How can one small protein complement charged and polar strands, exposed loops and a patch of aromatic side chains all at once? That was the problem posed by this site on a PknH-like extracellular domain-containing protein from Leifsonia. All structures were computed, as was every verdict on whether a swap helped, hurt or preserved binding; nothing was measured.

The target sequence: MSVPVLSDPVPQTPGAPQKTITELLTQWADLTDAAIAATGVTDGWFRGPIQDQRPWDPAAEDVSLPPCGTVGSKTAHQVSNNVTHAAFEEDPHPIADKLTAYWESKGFTVTRTVDWTSPSGKMDVSIRAVRSDGVFYGLGVTSTIVSIDVSSECSTDPSIDTWAREKSLRNPRSPSPTPSPSPAAGADAPAAGADEWFSWM

The starting binder, an 86-residue minibinder with three helices: MLSKDEIIEYYNRRLQTLLEQYQHRVSNADPGDEEALELIKDSFKAQVLTVIDEALHALRERHGIDEEEAEAIIPEIYDYLKSRFR

Backbone model:
């Protein structure tokens, strides 16, 4: 059971040119800047968790490198992160409509995946905008926060693994490309193990 | 300063986006490549756990929740994800 995808998923053709990590980081930063510009609000965007927000920086390297598809028989990875801003207004629909129009004008397949109002009147909108090469925008808008998740296209280029390994060596206590999912890591969260909760997948 | 409910609301939006990204990543994978699909699934599970940790840390920092309150929040978050997966 899945939400309909507007285009059929297709692994990329083997042997097609694959972007290097430098090209992916540039693409990711440019995609983020473009979404920010499309909102019409250029200042006050942050990256990082709510308790440790840092200003948006197109040169930032605090990104994730999740697996995102296949090209031929190889698993591809992408550059991914998000930015946040305080809501521009209490009603999320004007910004959601504006970004929908923008992403459609850029050839994205756009789907509004959440649009509801709580019993107390708080409104909530989620949008995804996707391209077949793996580029993804996710908009989440509440009455208080705007969040835009941005992912580059997928790539199998070996520079991705090299870069991830080198970054990990520079920061041995903070490996960045793969989160370490562990029931022991949830010692402050005494819930059942994660595998039990995800068995429905 | 965000209220407890506003923090939870924000992180629920982050989880919704992670779910949509996961679905998109699966759609970009060769459906016969079980190893790649498992890597995408495992990455999604890890990302969800990170978001839950961030949410609990934010609530602890801003609102002082204790372990009993944290125990109540985690199953609700998992139930939220399950309800959206359908």
């Amino acid at each position: 059971m899945s939400v309909p995808v507007l285009s059929d998923p297709v692994p990329q053709t083997p042997g097609a040119p694959q972007k290097t990590i430098t090209e992916l980081l540039t693409q990711w930063a440019d995609l983020t800047d473009a979404a920010i510009a499309a909102t019409g609000v250029t200042d006050g965007w942050f990256r990082g968790p709510i308790q440790d927000q840092r200003p948006w920086d197109p040169a930032a390297e605090d990104v994730s490198l999740p697996p995102c598809g296949t090209v031929g028989s190889k698993t591809a990875h992408q550059v991914s992160n998000n930015v946040t801003h305080a809501a521009f207004e209490e009603d999320p629909h004007p910004i959601a409509d504006k970004l929908t129009a923008y992403w459609e004008s850029k050839g994205f397949t756009v789907t509004r995946t959440v649009d509801w109002t709580s019993p107390s009147g708080k409104m909530d909108v989620s949008i995804r905008a996707v391209r077949s090469d793996g580029v993804f925008y996710g908009l989440g808008v509440t009455s208080t926060i705007v969040s835009i998740d941005v992912s580059s296209e997928c790539s199998t280029d070996p520079s991705i693994d090299t870069w991830a390994r080198e970054k990990s060596l520079r920061n041995p206590r903070s490996p960045s490309p793969t989160p370490s999912p562990s029931p022991a890591a949830g010692a402050d969260a005494p819930a059942a193990g994660a595998d039990e909760w995800f068995s429905w997948m | 300063m965000l209220s407890k409910d506003e923090i939870i609301e924000y992180y629920n939006r982050r989880l919704q986006t992670l779910l949509e990204q996961y679905q998109h990543r699966v759609s970009n994978a060769d459906p016969g490549d079980e190893e790649a699909l498992e890597l995408i699934k495992d990455s999604f599970k890890a990302q969800v756990l990170t978001v839950i940790d961030e949410a609990l840390h934010a609530l602890r920092e801003r609102h002082g929740i204790d372990e009993e309150e944290a125990e109540a929040i985690i199953p609700e978050i998992y139930d939220y994800l399950k309800s959206r997966f359908r």

Each mutant was built on, and compared with, the best design so far, called the parent.

With E20→K/Y78→W, predicted binding went down sharply. In helix 1, E20 had rested against the target's T113, R128 and F136, whereas lysine kept only T113. In helix 3, tryptophan retained the tyrosine's contacts with target W197 and F198 and added W200. Placing a positive charge near R128 was a plausible cause, but the two swaps were not separated.

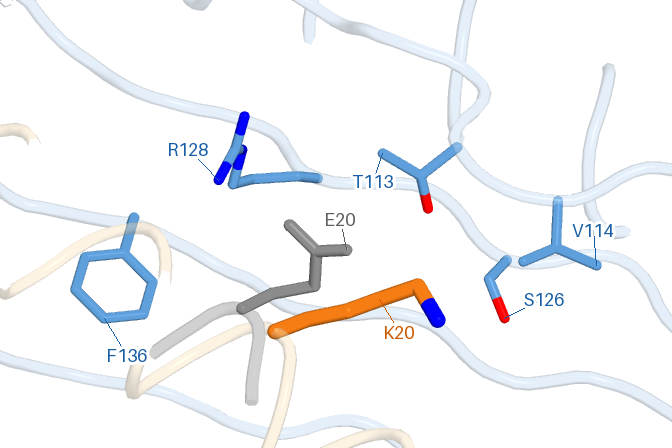
E20→K near target T113, R128 and F136, with the old side chain gray, the new one orange and target residues blue. The close-ups each come from a single predicted structure, whose polar contacts are dashed; a bond that most other predictions lack is treated as absent in the text.

The swap R25→E made the modelled hold on the target far looser. This helix 1 arginine had lain against target P66 and C68 and hydrogen-bonded to Q78. The mutant could not be placed reliably, suggesting that a shorter, oppositely charged side chain could not do that job.

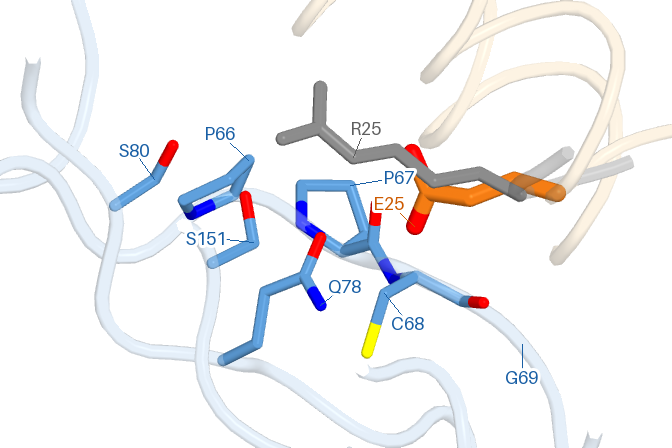
R25→E laid onto the parent's pose, near target P66, C68 and Q78.

The binder bearing Y78→F outperformed the parent in predicted binding and replaced it. Phenylalanine kept the packing against target W197 and F198, and the binder's distant L2 gained contact with target T144. The hydroxyl had made no hydrogen bond to the target, so a plain ring may have suited this greasy patch better.

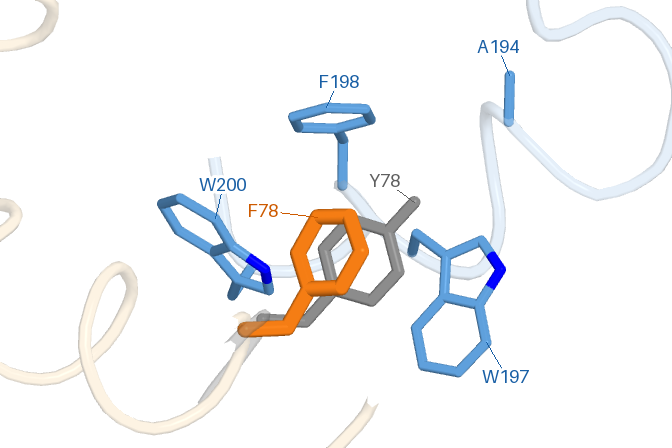
Y78→F beside target W197, F198 and W200.

In the A58→R mutant, the computed interaction was greatly weakened. The helix 2 alanine had only grazed target Q51, and arginine left no dependable model of the complex. A long, charged side chain may have been hard to accommodate there.

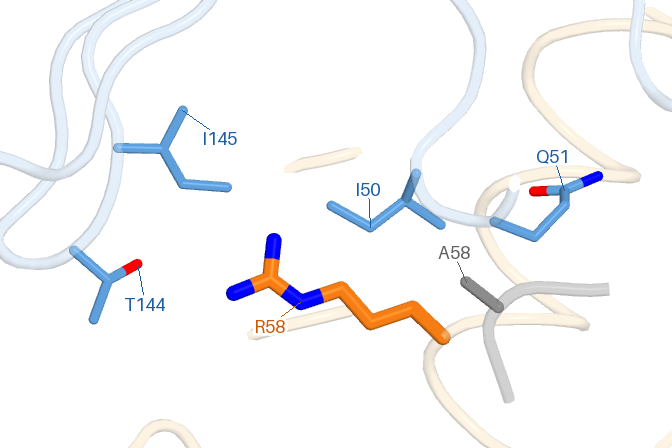
A58→R near target I50 and Q51.

For Y10→T, expected binding fell steeply. The helix 1 tyrosine had packed against target I50, T84 and I145 and hydrogen-bonded to T84. Threonine also carries a hydroxyl but lacks the ring's reach and broad surface, which probably explained why no convincing binding arrangement emerged.

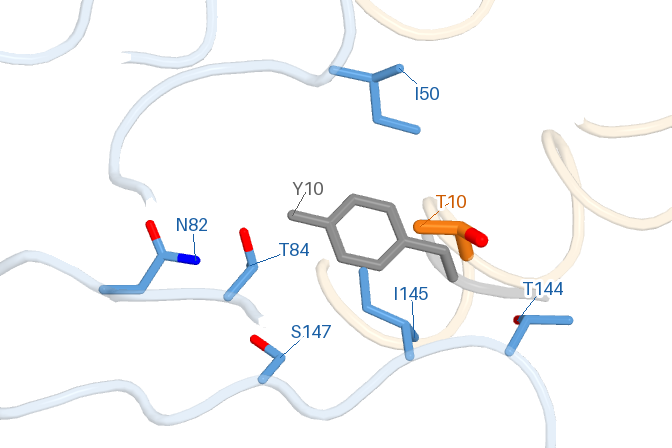
Y10→T among target I50, T84 and I145.

Combining K45→Q/F85→H left a much looser predicted grip. K45, in helix 2, had touched target F198, while F85, in the final loop, had packed against W200 and M201. Neither replacement held a consistent contact, the binder shifted, and its L2 and R14 lost packing too. This mutant alone could not apportion the blame.

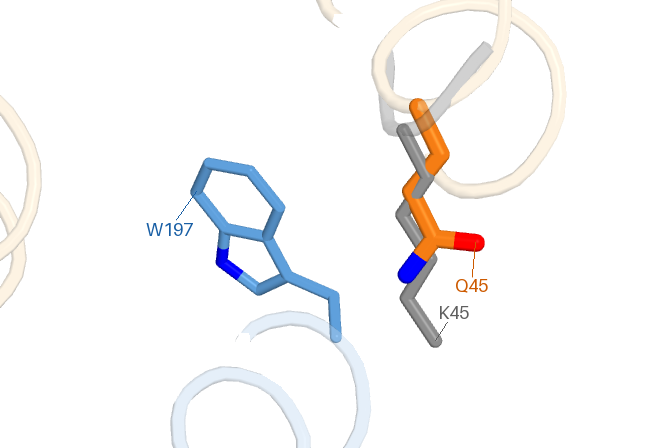
K45→Q with target W197, the old binder laid onto the new pose.

The D30→N/P75→T mutant was predicted to outdo the parent and became the new one. In the loop after helix 1, asparagine kept the backbone hydrogen bond to target T70 and added bonds to T70 and the G72 backbone. Unlike aspartate, its amide can donate hydrogen bonds. In helix 3, threonine only brushed target W197, where proline had packed. The binder's A58, E61 and R62 also gained contacts with target Q51. The new loop bonds offered an attractive explanation, but neither swap was tested alone.

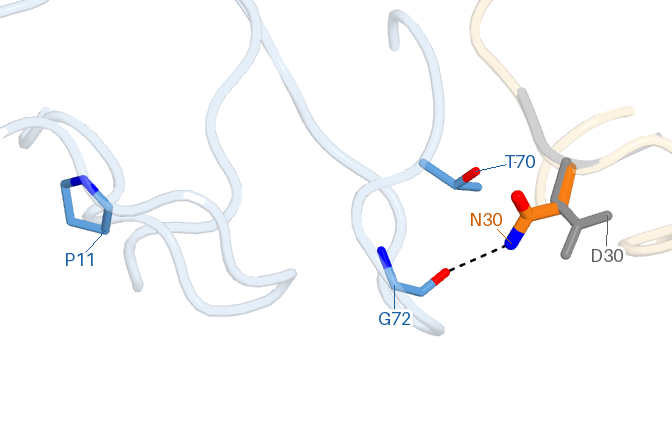
D30→N beside target T70 and G72.

With R13→A, computed binding dropped heavily. From helix 1, arginine had formed a salt bridge with target D124, hydrogen-bonded to S126 and packed against G140 and T142. Alanine retained only a faint touch on T142, so the loss probably reflected both charge and reach.

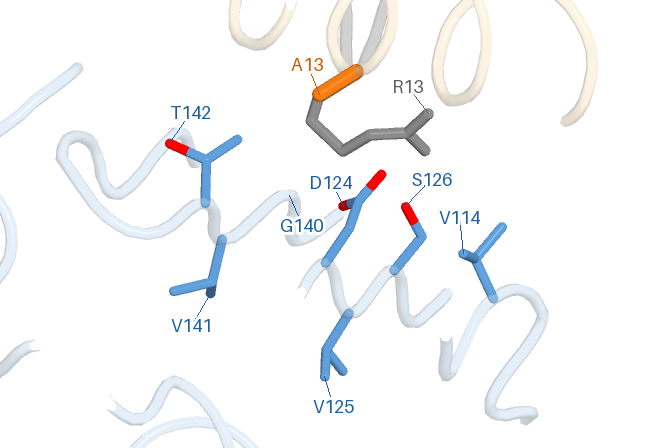
R13→A near target D124, S126, G140 and T142.

On its own, K45→Q made the modelled hold neither tighter nor looser, and the parent was kept. Glutamine packed against target F198 and M201 just as lysine had, so the charge seemed dispensable. This pointed to F85→H, or the combination, as the source of the earlier loss, although the parent had since changed.

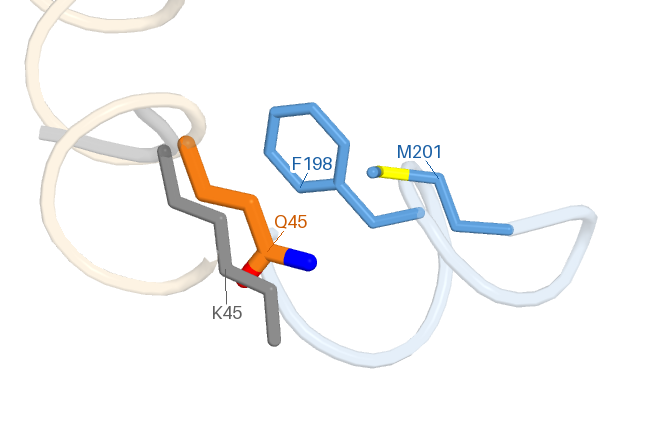
K45→Q beside target F198 and M201.

The binder carrying Q21→V performed like the parent in the predictions and was not adopted. Valine preserved this helix 1 position's packing on target F136 but gave up the hydrogen bond to S151. That bond apparently contributed little, or nonpolar contact made up for it.

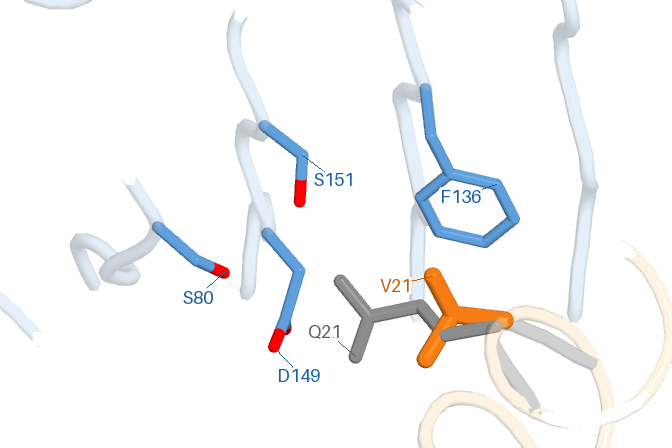
Q21→V near target F136 and S151.

In the A29→S mutant, the predicted interaction was preserved, leaving the parent in place. The loop alanine had packed on target G69, whereas serine merely skimmed G69 and T70. The binder's A58, E61 and R62 also lost contacts with target Q51, suggesting that these were not essential.

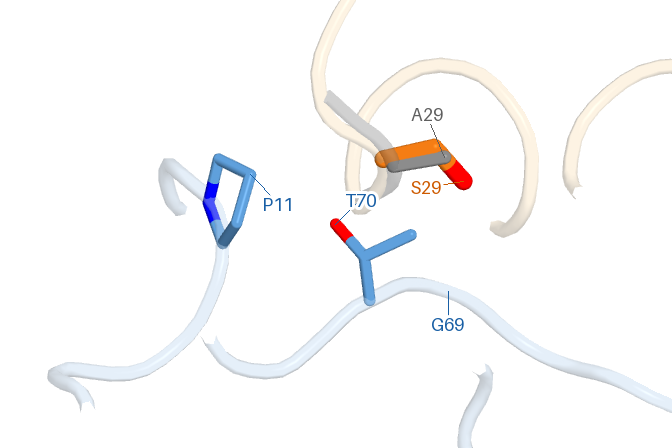
A29→S beside target G69 and T70.

For Q21→L, expected binding stayed put, as did the parent. Like valine, leucine kept the contact with target F136 and lost the bond to S151. Packing on that ring was the feature all three side chains shared.

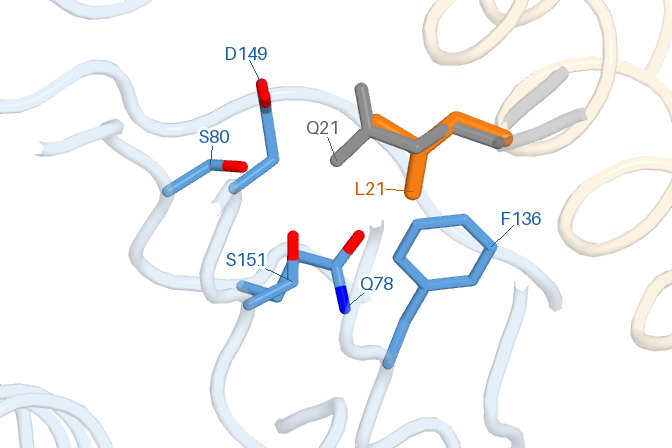
Q21→L near target F136 and S151.

The pair A36→L/F85→H loosened the computed hold. In helix 2, alanine had scarcely reached target T70 and T75, while leucine packed on C68 and G69. Histidine kept target W200 but lost M201, and the binder shifted, drawing its L2 away from target T144 and I145. Both mutants containing the more polar H85 had now shifted and fared worse, which cast suspicion on it without isolating it.

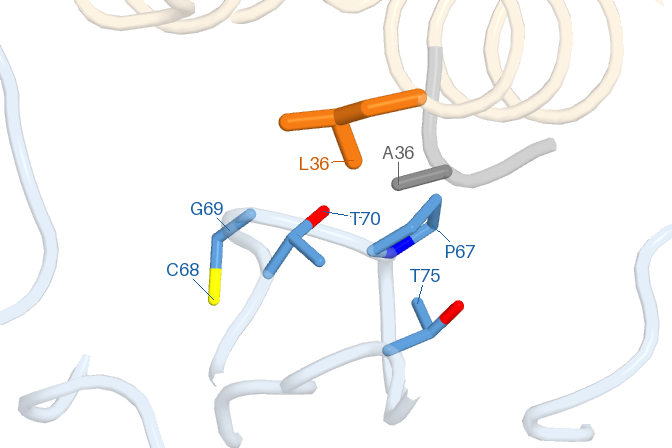
A36→L near target C68, G69, T70 and T75.

The binder with A58→M matched the parent in predicted binding without displacing it. Alanine in this parent packed on target I50 and Q51, and methionine kept only I50. Since a long, neutral side chain was tolerated, arginine's earlier trouble may have come from its charge or its bulky tip rather than length alone.

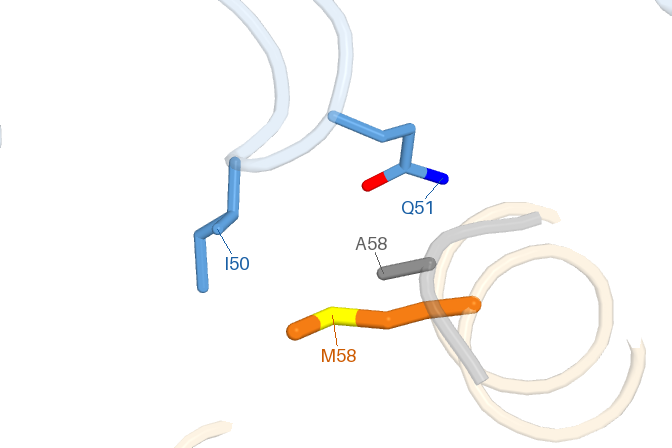
A58→M beside target I50 and Q51.

In the K41→I mutant, the modelled interaction held steady, and the parent stood. The helix 2 lysine had packed against target M201, which isoleucine hardly reached, and the binder's Y22 lost its contact with M201 as well. These two contacts seemed to carry little weight.

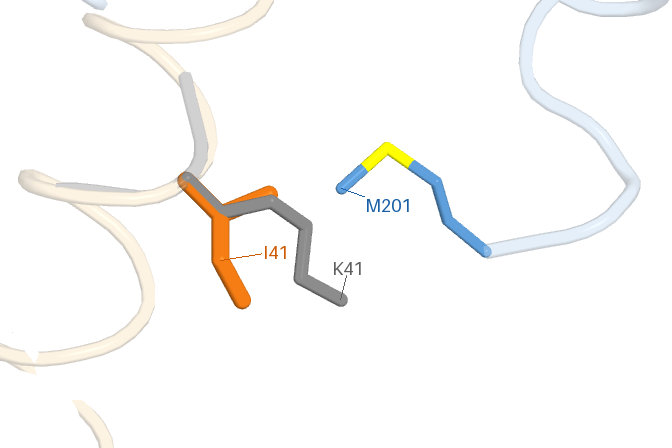
K41→I near target M201.

With T75→V in the binder, predicted binding was unchanged, so threonine stayed. Valine, similar in shape but with a methyl in place of the hydroxyl, turned a glancing touch on target W197 into packing. The extra contact brought no evident gain.

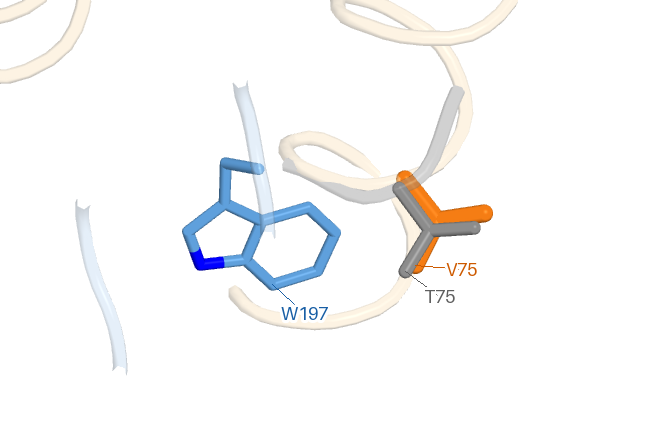
The binder's T75→V beside target W197.

The swap R14→A made the expected grip far looser. In the parent, this helix 1 arginine only lightly touched target N82, S147 and D149, and alanine made no lasting contact. The binder's L2 and I7 also lost packing they had had. Such light contacts did not explain so large a loss, though R14 had formed a salt bridge with D149 in the starting design, hinting that its charge mattered.

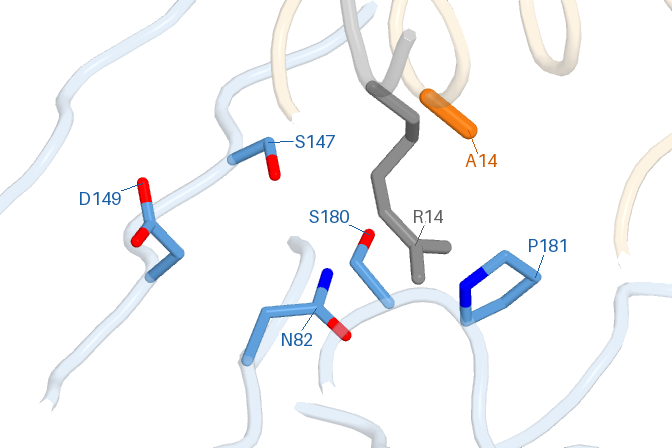
R14→A near target N82, S147 and D149.

The binder bearing L2→F/H57→T underperformed the parent in predicted binding. Near the N-terminus, leucine had packed on target T144 and I145, while phenylalanine kept I145 and traded T144 for I50. In helix 2, threonine retained histidine's contact with target Q51, but the binder's A58 and E61 lost theirs. Either swap could have been responsible.

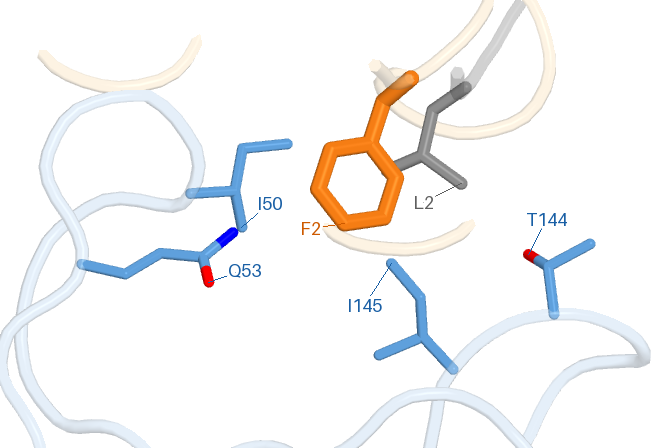
L2→F near target I50, T144 and I145.

The best design overall carried Y78→F and D30→N/P75→T. It was predicted to bind better than the starting binder, with a confidently modelled interface.

Its sequence: MLSKDEIIEYYNRRLQTLLEQYQHRVSNANPGDEEALELIKDSFKAQVLTVIDEALHALRERHGIDEEEAEAIITEIFDYLKSRFR

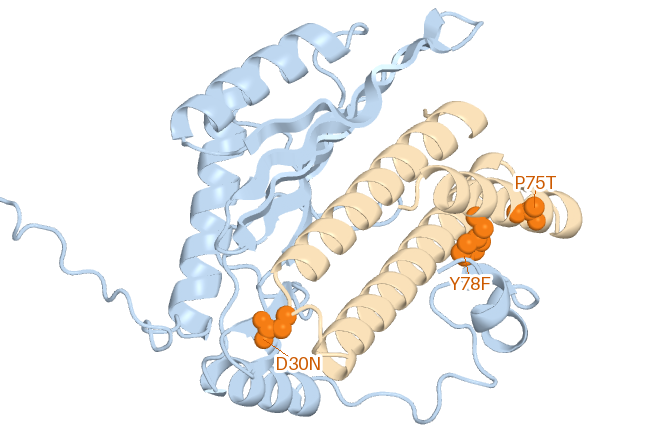
The final complex, with the target pale blue, the binder pale orange and side chains that differ from the start as orange spheres.

Above all, the predictions favored long side chains at four positions on the binder's first helix: an aromatic Y10 against target I50, T84 and I145, and arginines at 13 beside D124 and S126, at 14 near D149, and at 25 by P66, C68 and Q78. On the target's aromatic patch, they preferred phenylalanine to tyrosine at binder position 78. Less certainly, because the swaps came in pairs, they favored keeping the binder's E20 near target R128, F85 against W200 and M201, and L2 against T144 and I145, and placing an amide at position 30 beside target T70 and G72.

Binder positions 21, 29, 41, 45 and 75 accepted the alternatives tried singly, and position 58 accepted methionine. The changes to avoid, by these predictions, were shortening Y10, R13 or R14, reversing the charge of R25, introducing arginine at 58 and, probably, putting histidine at 85.